Mutations in a nanobody designed against an actinomycete phenol hydroxylase

The starting design was a 124-residue nanobody (VHH) that sat against its target, a phenol hydroxylase from Actinomycetes or possibly one domain of it, using all three CDR loops and part of its framework. All structures and outcomes described here were computed by predicting each complex and assessing its interface, and none was measured.

Target sequence: MAIKSLGEYNFPSRSAAENYGDDQLVSVWFQDTLWFAAPVMFRAPRAMTWAEFKDQLFVPFAEEDPDYDPAAGRTWTLHGKPFEPQDGQSLADLGVRHKDVIGTRVAA

Starting design: EVQLVESGGGLVQPGGSLRLSCAASGFTISDDFMSWVRQAPGKGLEWIGRIDDDGDIQYNPSLKSLVTISRDNSKNTLYLQMNSLRAEDTATYYCAKDGDYDSGIIIGSAFQYWGQGTTVTVSS

Backbone model:
């Protein structure tokens, strides 16, 4: 019996976590705009801080909406429930997992 | 080349159920992220949910108890099962193919390919 290791065709799907090393896929769903029809997906390090995530990924994309107001406060949800991420917390500290969807609205 | 054709819409009474289909050609649906989106008359687009290439599903939390997304890879077809329908579920329902997510930002709302939609009317 030899290992004829073509049986180790380990071709995980393109979105499988093992393809991302220390990164993960995370989505933002803009719940109060018509500009984005579905959650927007990003690749982000799990260790990325919330401040870095906002500045490097969220804001550049959110600015594609001509109605985006950078001065407006925002509320956030994770797993459909409100949460209050702090700028120094990493995505991992916040409990954000691979393929999670973060919801967002402009605060009143 | 890429085509998405929705079907299964129609008139249904409140409390009823429908299963919508999205037949895909020109690509393999199990290789991509696929979404269902709807538009009620006079309203904007509302995301219903998506299924990814692993078969993992994410739902709009406000619709999660009313809908089920599934697919049949042998038929290259995406499904949306809707239950307990109400007048507010009257809309045109679309399936959409997401873009490439390998190189950074993946823009789900920037779907390159949409079906023509199938209309569901729930009589009040």
């Amino acid at each position: 019996m030899a290992i004829k290791s073509l049986g180790e065709y380990n071709f995980p799907s393109r979105s499988a976590a093992e393809n991302y090393g220390d990164d993960q896929l995370v989505s933002v769903w803009f719940q109060d705009t018509l500009w984005f029809a579905a959650p927007v997906m990003f690749r982000a390090p799990r260790a990325m801080t919330w401040a870095e995530f906002k500045d490097q990924l969220f804001v550049p994309f959110a600015e594609e909406d001509p109605d985006y107001d950078p001065a407006a406060g925002r509320t956030w949800t994770l797993h459909g429930k409100p949460f209050e991420p702090q700028d120094g917390q990493s995505l991992a500290d916040l409990g954000v997992r691979h393929k999670d969807v973060i919801g967002t609205r402009v605060a009143a | 080349e890429v085509q998405l054709v929705e079907s299964g819409g129609g008139l249904v009474q409140p409390g009823g159920s429908l299963r919508l289909s999205c037949a895909a050609s020109g690509f393999t649906i199990s290789d991509d992220f696929m979404s269902w989106v709807r538009q009620a008359p006079g309203k904007g687009l509302e995301w219903i949910g998506r299924i990814d290439d692993d078969g993992d599903i994410q739902y709009n939390p406000s619709l999660k108890s009313l809908v089920t997304i599934s697919r049949d890879n042998s038929k290259n077809t995406l499904y949306l099962q809707m239950n307990s329908l109400r007048a507010e579920d009257t809309a045109t329902y679309y399936c959409a193919k997401d873009g490439d997510y390998d190189s950074g930002i993946i823009i789900g709302s920037a779907f390159q390919y949409w079906g023509q939609g199938t209309t569901v009317t729930v009589s009040s």

Residues are numbered sequentially along each chain, not by an antibody scheme. The binder's CDR2 made mostly polar contacts: Arg50 hydrogen-bonded to target Ser27, Asp52 and Asp54 formed salt bridges with target Lys99, and Asp53 and Asp54 hydrogen-bonded to the target loop from Ser13 to Ser15. In CDR1, Phe33 lay against target Ser15 and Met41. CDR3 paired Asp100 and Asp102 with target Arg14 and set Ile106 and Ile107 against target Met41 and Phe61, respectively. Framework Trp47 covered target Trp29, Ala38 and Pro39. Each new design was made from, and compared with, the best one so far, called the parent.

The D53N mutation in CDR2 left predicted binding about the same. Asn53 kept the hydrogen bond to target Ser15 but lost those the aspartate had made to the backbone of target Arg14 and Ser15. Nearby, binder Asp31 replaced Asp100 in a salt bridge with target Arg14. A neutral side chain of similar shape thus appeared tolerable, but the mutation was not kept.

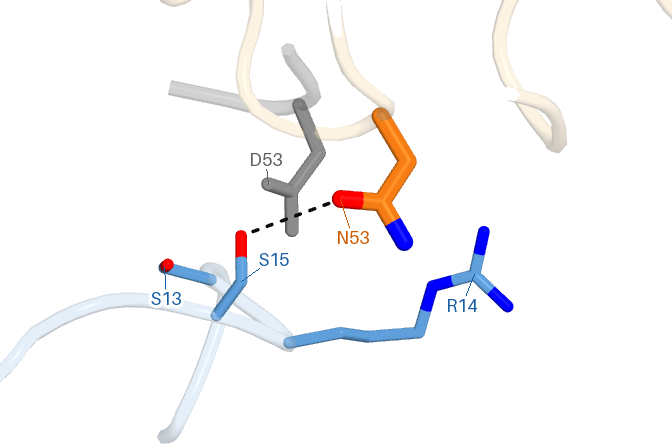
D53N is shown with the old side chain in gray, the new one in orange, and target Ser13, Arg14 and Ser15 in blue. Only one of the repeated predictions is pictured each time, with dashes for its possible hydrogen bonds; a bond that most other predictions lack is treated as absent in the text.

With A110R in CDR3, predicted affinity rose. Ala110 had made no lasting contact with the target, whereas the long, positively charged arginine reached Glu64 on a target helix and formed a salt bridge. That pairing probably explains the gain, although CDR2 contacts also shifted, with binder Arg50 adding a hydrogen bond to the backbone of target Pro39. This design became the parent.

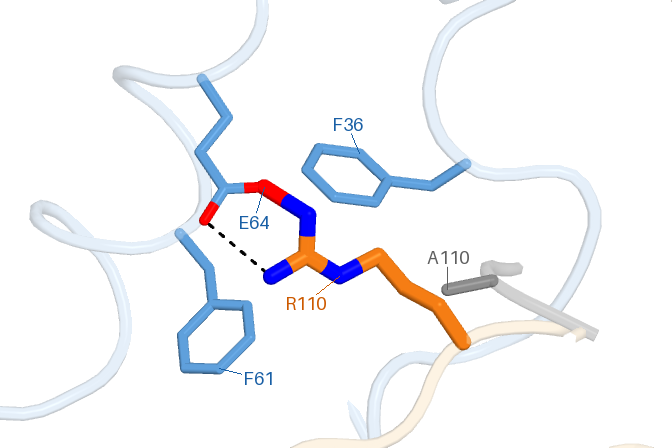
A110R is shown with target Phe36, Phe61 and Glu64.

The design carrying D31S in CDR1 scored level with the parent. Asp31 had only grazed target Arg14, and the serine found no consistent partner, so there was apparently little to lose. A new backbone hydrogen bond between binder Gly104 and target Arg43 brought no evident benefit, and the parent was retained.

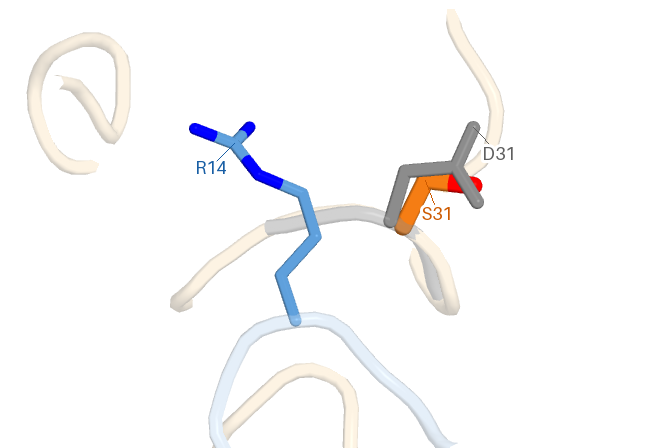
D31S is shown beside target Arg14.

R50L in CDR2 weakened predicted binding. Leucine still rested on target Pro39, but its hydrocarbon side chain could not replace the arginine's hydrogen bonds to target Ser27 and the Pro39 backbone. Their loss was the likely cost, and the mutation was discarded.

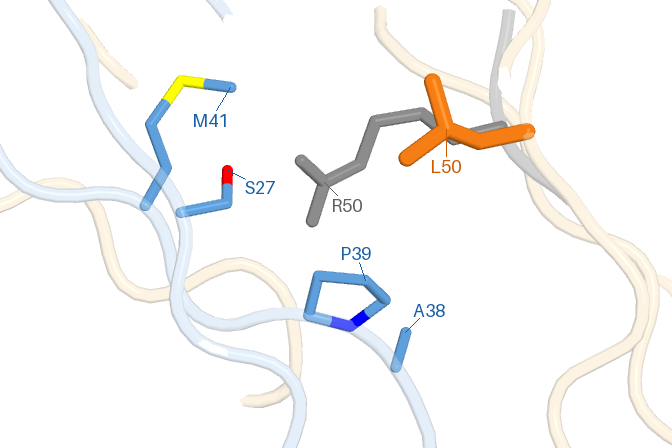
R50L is shown with target Ser27, Ala38, Pro39 and Met41.

A design combining T28A and D32N in CDR1 with F111L in CDR3 scored above the parent. Neither CDR1 position engaged the target steadily before or after. Phe111 had lain against target Ala37 and Ala38, a contact the smaller leucine did not hold in this model, while binder Asp54 gained contact with target Ala16. These changes do not explain the improvement, and no single mutation can be credited. All three were carried forward.

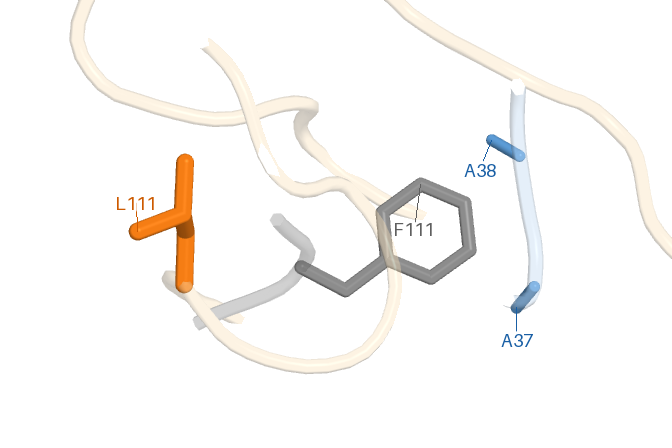
F111L is shown with target Ala37 and Ala38.

With R50N, predicted affinity fell. The arginine's hydrogen bond to target Ser27 disappeared, and Asn50 had no stable contact of its own. Asparagine can donate hydrogen bonds but was probably too short to reach this target strand, suggesting that polarity alone was insufficient. Arg50 stayed.

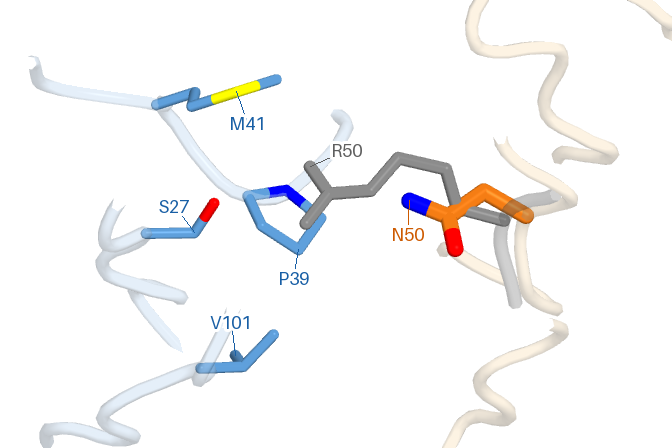
R50N is shown with target Ser27, Pro39, Met41 and Val101.

G108A in CDR3 made no appreciable difference to predicted binding. Gly108 had been in marginal contact with target Ala38, while Ala108 formed a backbone-to-backbone hydrogen bond with target Met41. Binder Tyr101 meanwhile lost its packing against target Arg14, which may have offset that bond. The parent was unchanged.

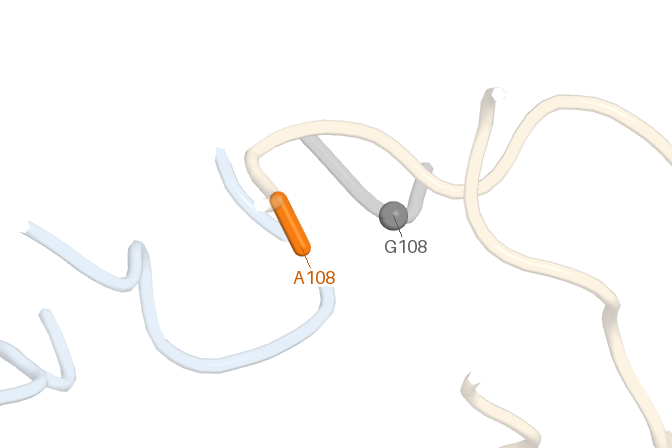
G108A is shown with the old binder laid onto the new pose and no target residue near enough to be drawn.

Together, F33W, Y101A and S109W gave weaker predicted binding. Trp33 kept the phenylalanine's contacts and added target Leu25, and Trp109 lay against target Phe36, Val40 and Phe61, where the serine had hardly met the surface. Ala101, however, lost the tyrosine's packing on target Arg14 and its hydrogen bonds to the Arg14 backbone and target Tyr20. Either that loss or the bulk of the tryptophans could have been responsible, and none of the mutations was kept.

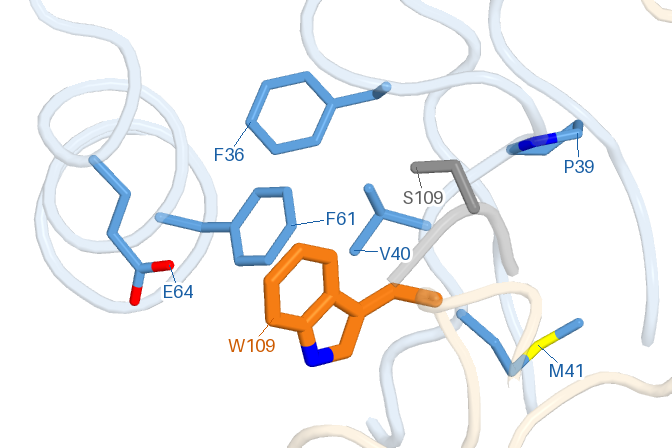
S109W is shown with target Phe36, Val40, Phe61 and their neighbors, the old binder laid onto the new pose.

The CDR3 combination of G104P, I105Y and G108A scored about the same as the parent. Pro104 and Tyr105 lost the faint contacts their predecessors had made with target Arg43 and Met41, while the methyl group of Ala108 met target Phe42 and Phe61. Elsewhere, binder Asn32 gained a hydrogen bond to target Arg14, and binder Asp56 lost a salt bridge with target Lys99. Gains and losses seemed to balance, and the design was set aside.

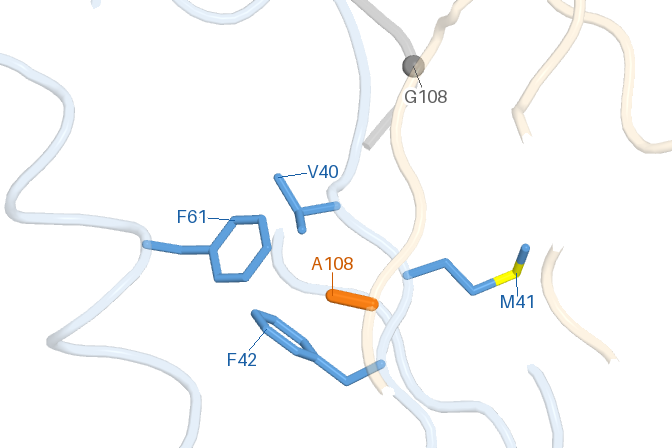
G108A is shown with target Val40, Met41, Phe42 and Phe61, the old binder laid onto the new pose.

F33Y in CDR1 lowered predicted affinity. The ring stayed on target Met41 but no longer pressed against target Ser15, and binder Asp52 lost its packing on target Lys99. Tyrosine differs only by a hydroxyl, which may have been poorly accommodated in this partly nonpolar site. Phe33 was retained.

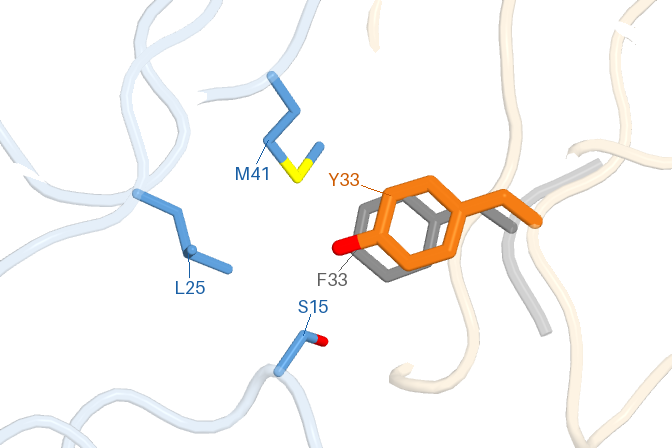
F33Y is shown with target Ser15, Leu25 and Met41.

With D31Q, F33M and I106F combined, predicted affinity held steady. Gln31 reached target Phe11 and made a backbone hydrogen bond to target Arg14, whereas Met33 kept target Met41 but lost Ser15. Phe106 exchanged the isoleucine's packing and backbone hydrogen bond at target Met41 for a hydrophobic patch of target Phe42, Leu57 and Phe61. The individual effects could not be separated, and the parent stayed as it was.

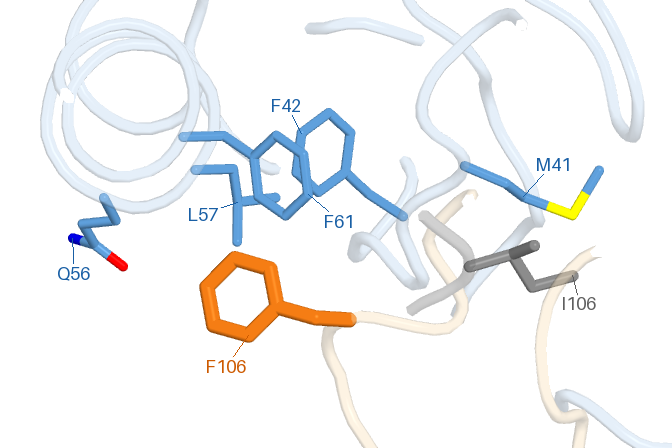
I106F is shown with target Met41, Phe42, Gln56, Leu57 and Phe61, the old binder laid onto the new pose.

The R50M design scored below the parent and was dropped. Methionine is long and flexible, but it only brushed target Pro39 and Val101 and made no hydrogen bond to target Ser27. Taken with leucine and asparagine, this suggested that binder position 50 needed both reach and a hydrogen-bond donor.

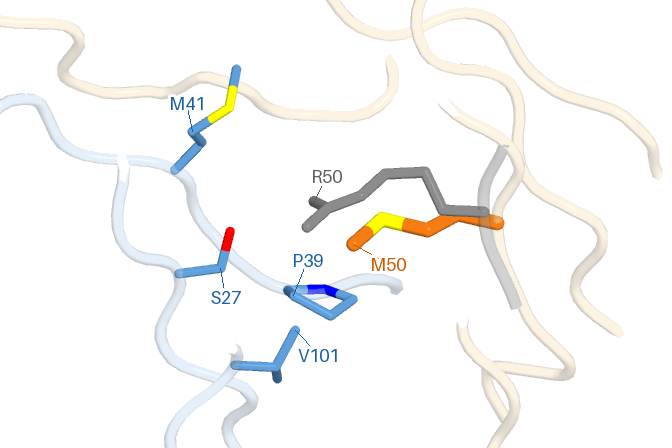
R50M is shown with target Ser27, Pro39, Met41 and Val101.

S109G in CDR3 strengthened predicted binding. The residue itself made only glancing contacts, which moved from target Trp35, Phe36 and Ala37 to target Ala38, Pro39 and Val40. Nearby, however, binder Ile105 gained a backbone-to-backbone hydrogen bond with target Arg43, and binder Ile106 settled against target Val40. Glycine's small size and conformational freedom may have let the loop align better with this target strand. The design became the parent.

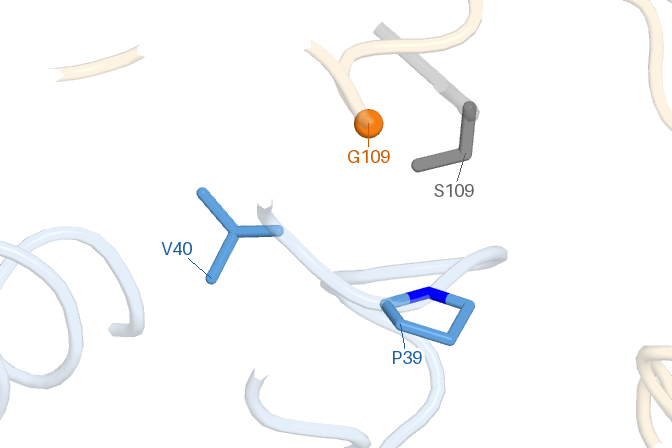
S109G is shown with target Pro39 and Val40, the old binder laid onto the new pose.

After D53Y in CDR2, predicted binding was weaker. In this parent, Asp53 formed a salt bridge with target Arg14 and hydrogen bonds to target Ser15 and to the backbone of both residues. Tyr53 merely leaned on Arg14, and binder Phe33 lost contact with target Ser15. Since asparagine had been tolerated in an earlier parent, a compact hydrogen-bonding group probably mattered more than charge. Asp53 was kept.

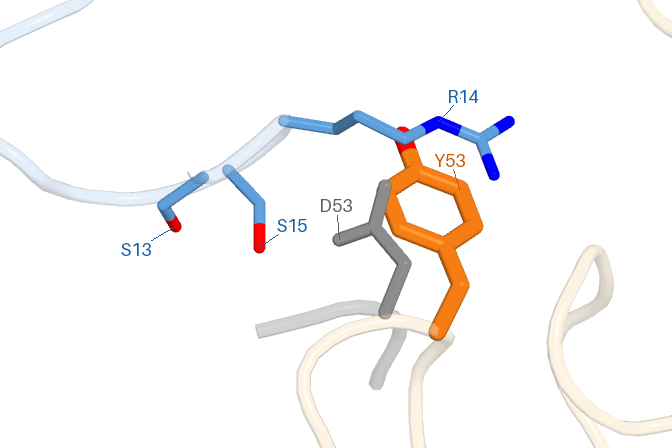
D53Y is shown with target Ser13, Arg14 and Ser15.

G109L in CDR3 caused predicted affinity to fall. Leucine reached target Phe61, which the glycine had not, but binder Ile106 came away from target Val40 and binder Ile107 from target Leu25. A bulky side chain here seemed to gain its own contact at the expense of the loop's fit, so Gly109 remained.

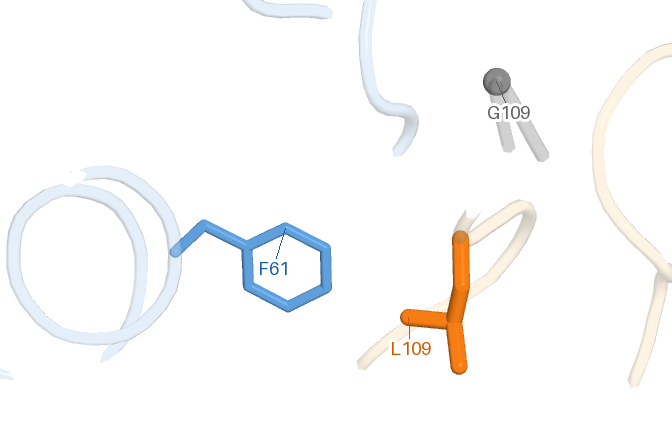
G109L is shown with target Phe61, the old binder laid onto the new pose.

F33Y, repeated in the parent carrying Gly109, scored below that parent and was not kept. This time the tyrosine preserved the contacts with target Ser15 and Met41 and added target Arg14. The contacts therefore do not explain the result, and the loss of Ser15 seen earlier cannot account for both outcomes.

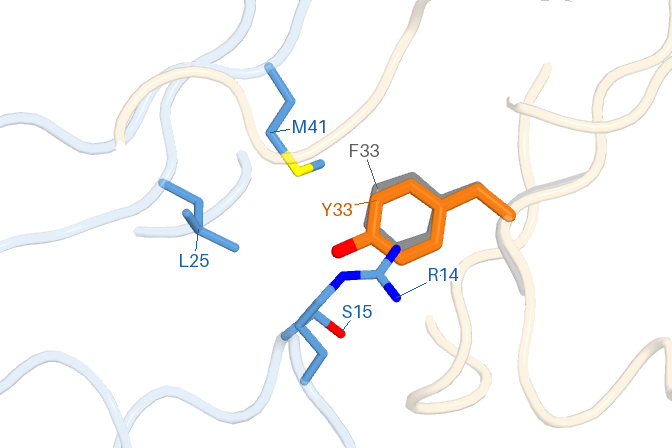
F33Y is shown with target Arg14, Ser15, Leu25 and Met41.

The best design overall carried T28A, D32N, S109G, A110R and F111L. It scored far above the starting design, and its interface was predicted with confidence.

Final design: EVQLVESGGGLVQPGGSLRLSCAASGFAISDNFMSWVRQAPGKGLEWIGRIDDDGDIQYNPSLKSLVTISRDNSKNTLYLQMNSLRAEDTATYYCAKDGDYDSGIIIGGRLQYWGQGTTVTVSS

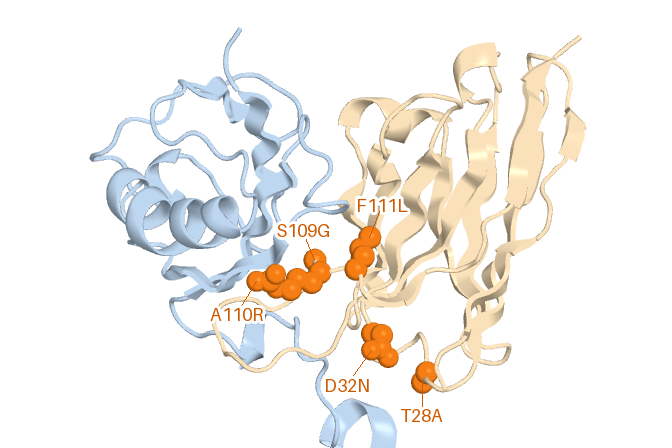
The final complex is shown with the target in pale blue, the binder in pale orange and the side chains that differ from the start as orange spheres.

Against this target, the predictions favored a polar CDR2, with arginine at binder position 50 to reach target Ser27 and a compact hydrogen-bonding residue at 53 for the target loop around Arg14 and Ser15. Binder Asp52, Asp54 and Asp56 paired with target Lys99, and framework Trp47 covered target Trp29, Ala38 and Pro39, although these positions were never varied. Phenylalanine suited binder position 33, against target Ser15 and Met41. In CDR3, the favored arrangement had backbone hydrogen bonds to target Met41 and Arg43, hydrophobic side chains at 106 and 107 against the target's Val40 to Phe42 stretch, glycine at 109, and arginine at 110 opposite target Glu64. The predictions disfavored nonpolar or short replacements for binder Arg50, tyrosine at 33 or 53, and bulk at 109, even when the larger side chain added a contact of its own.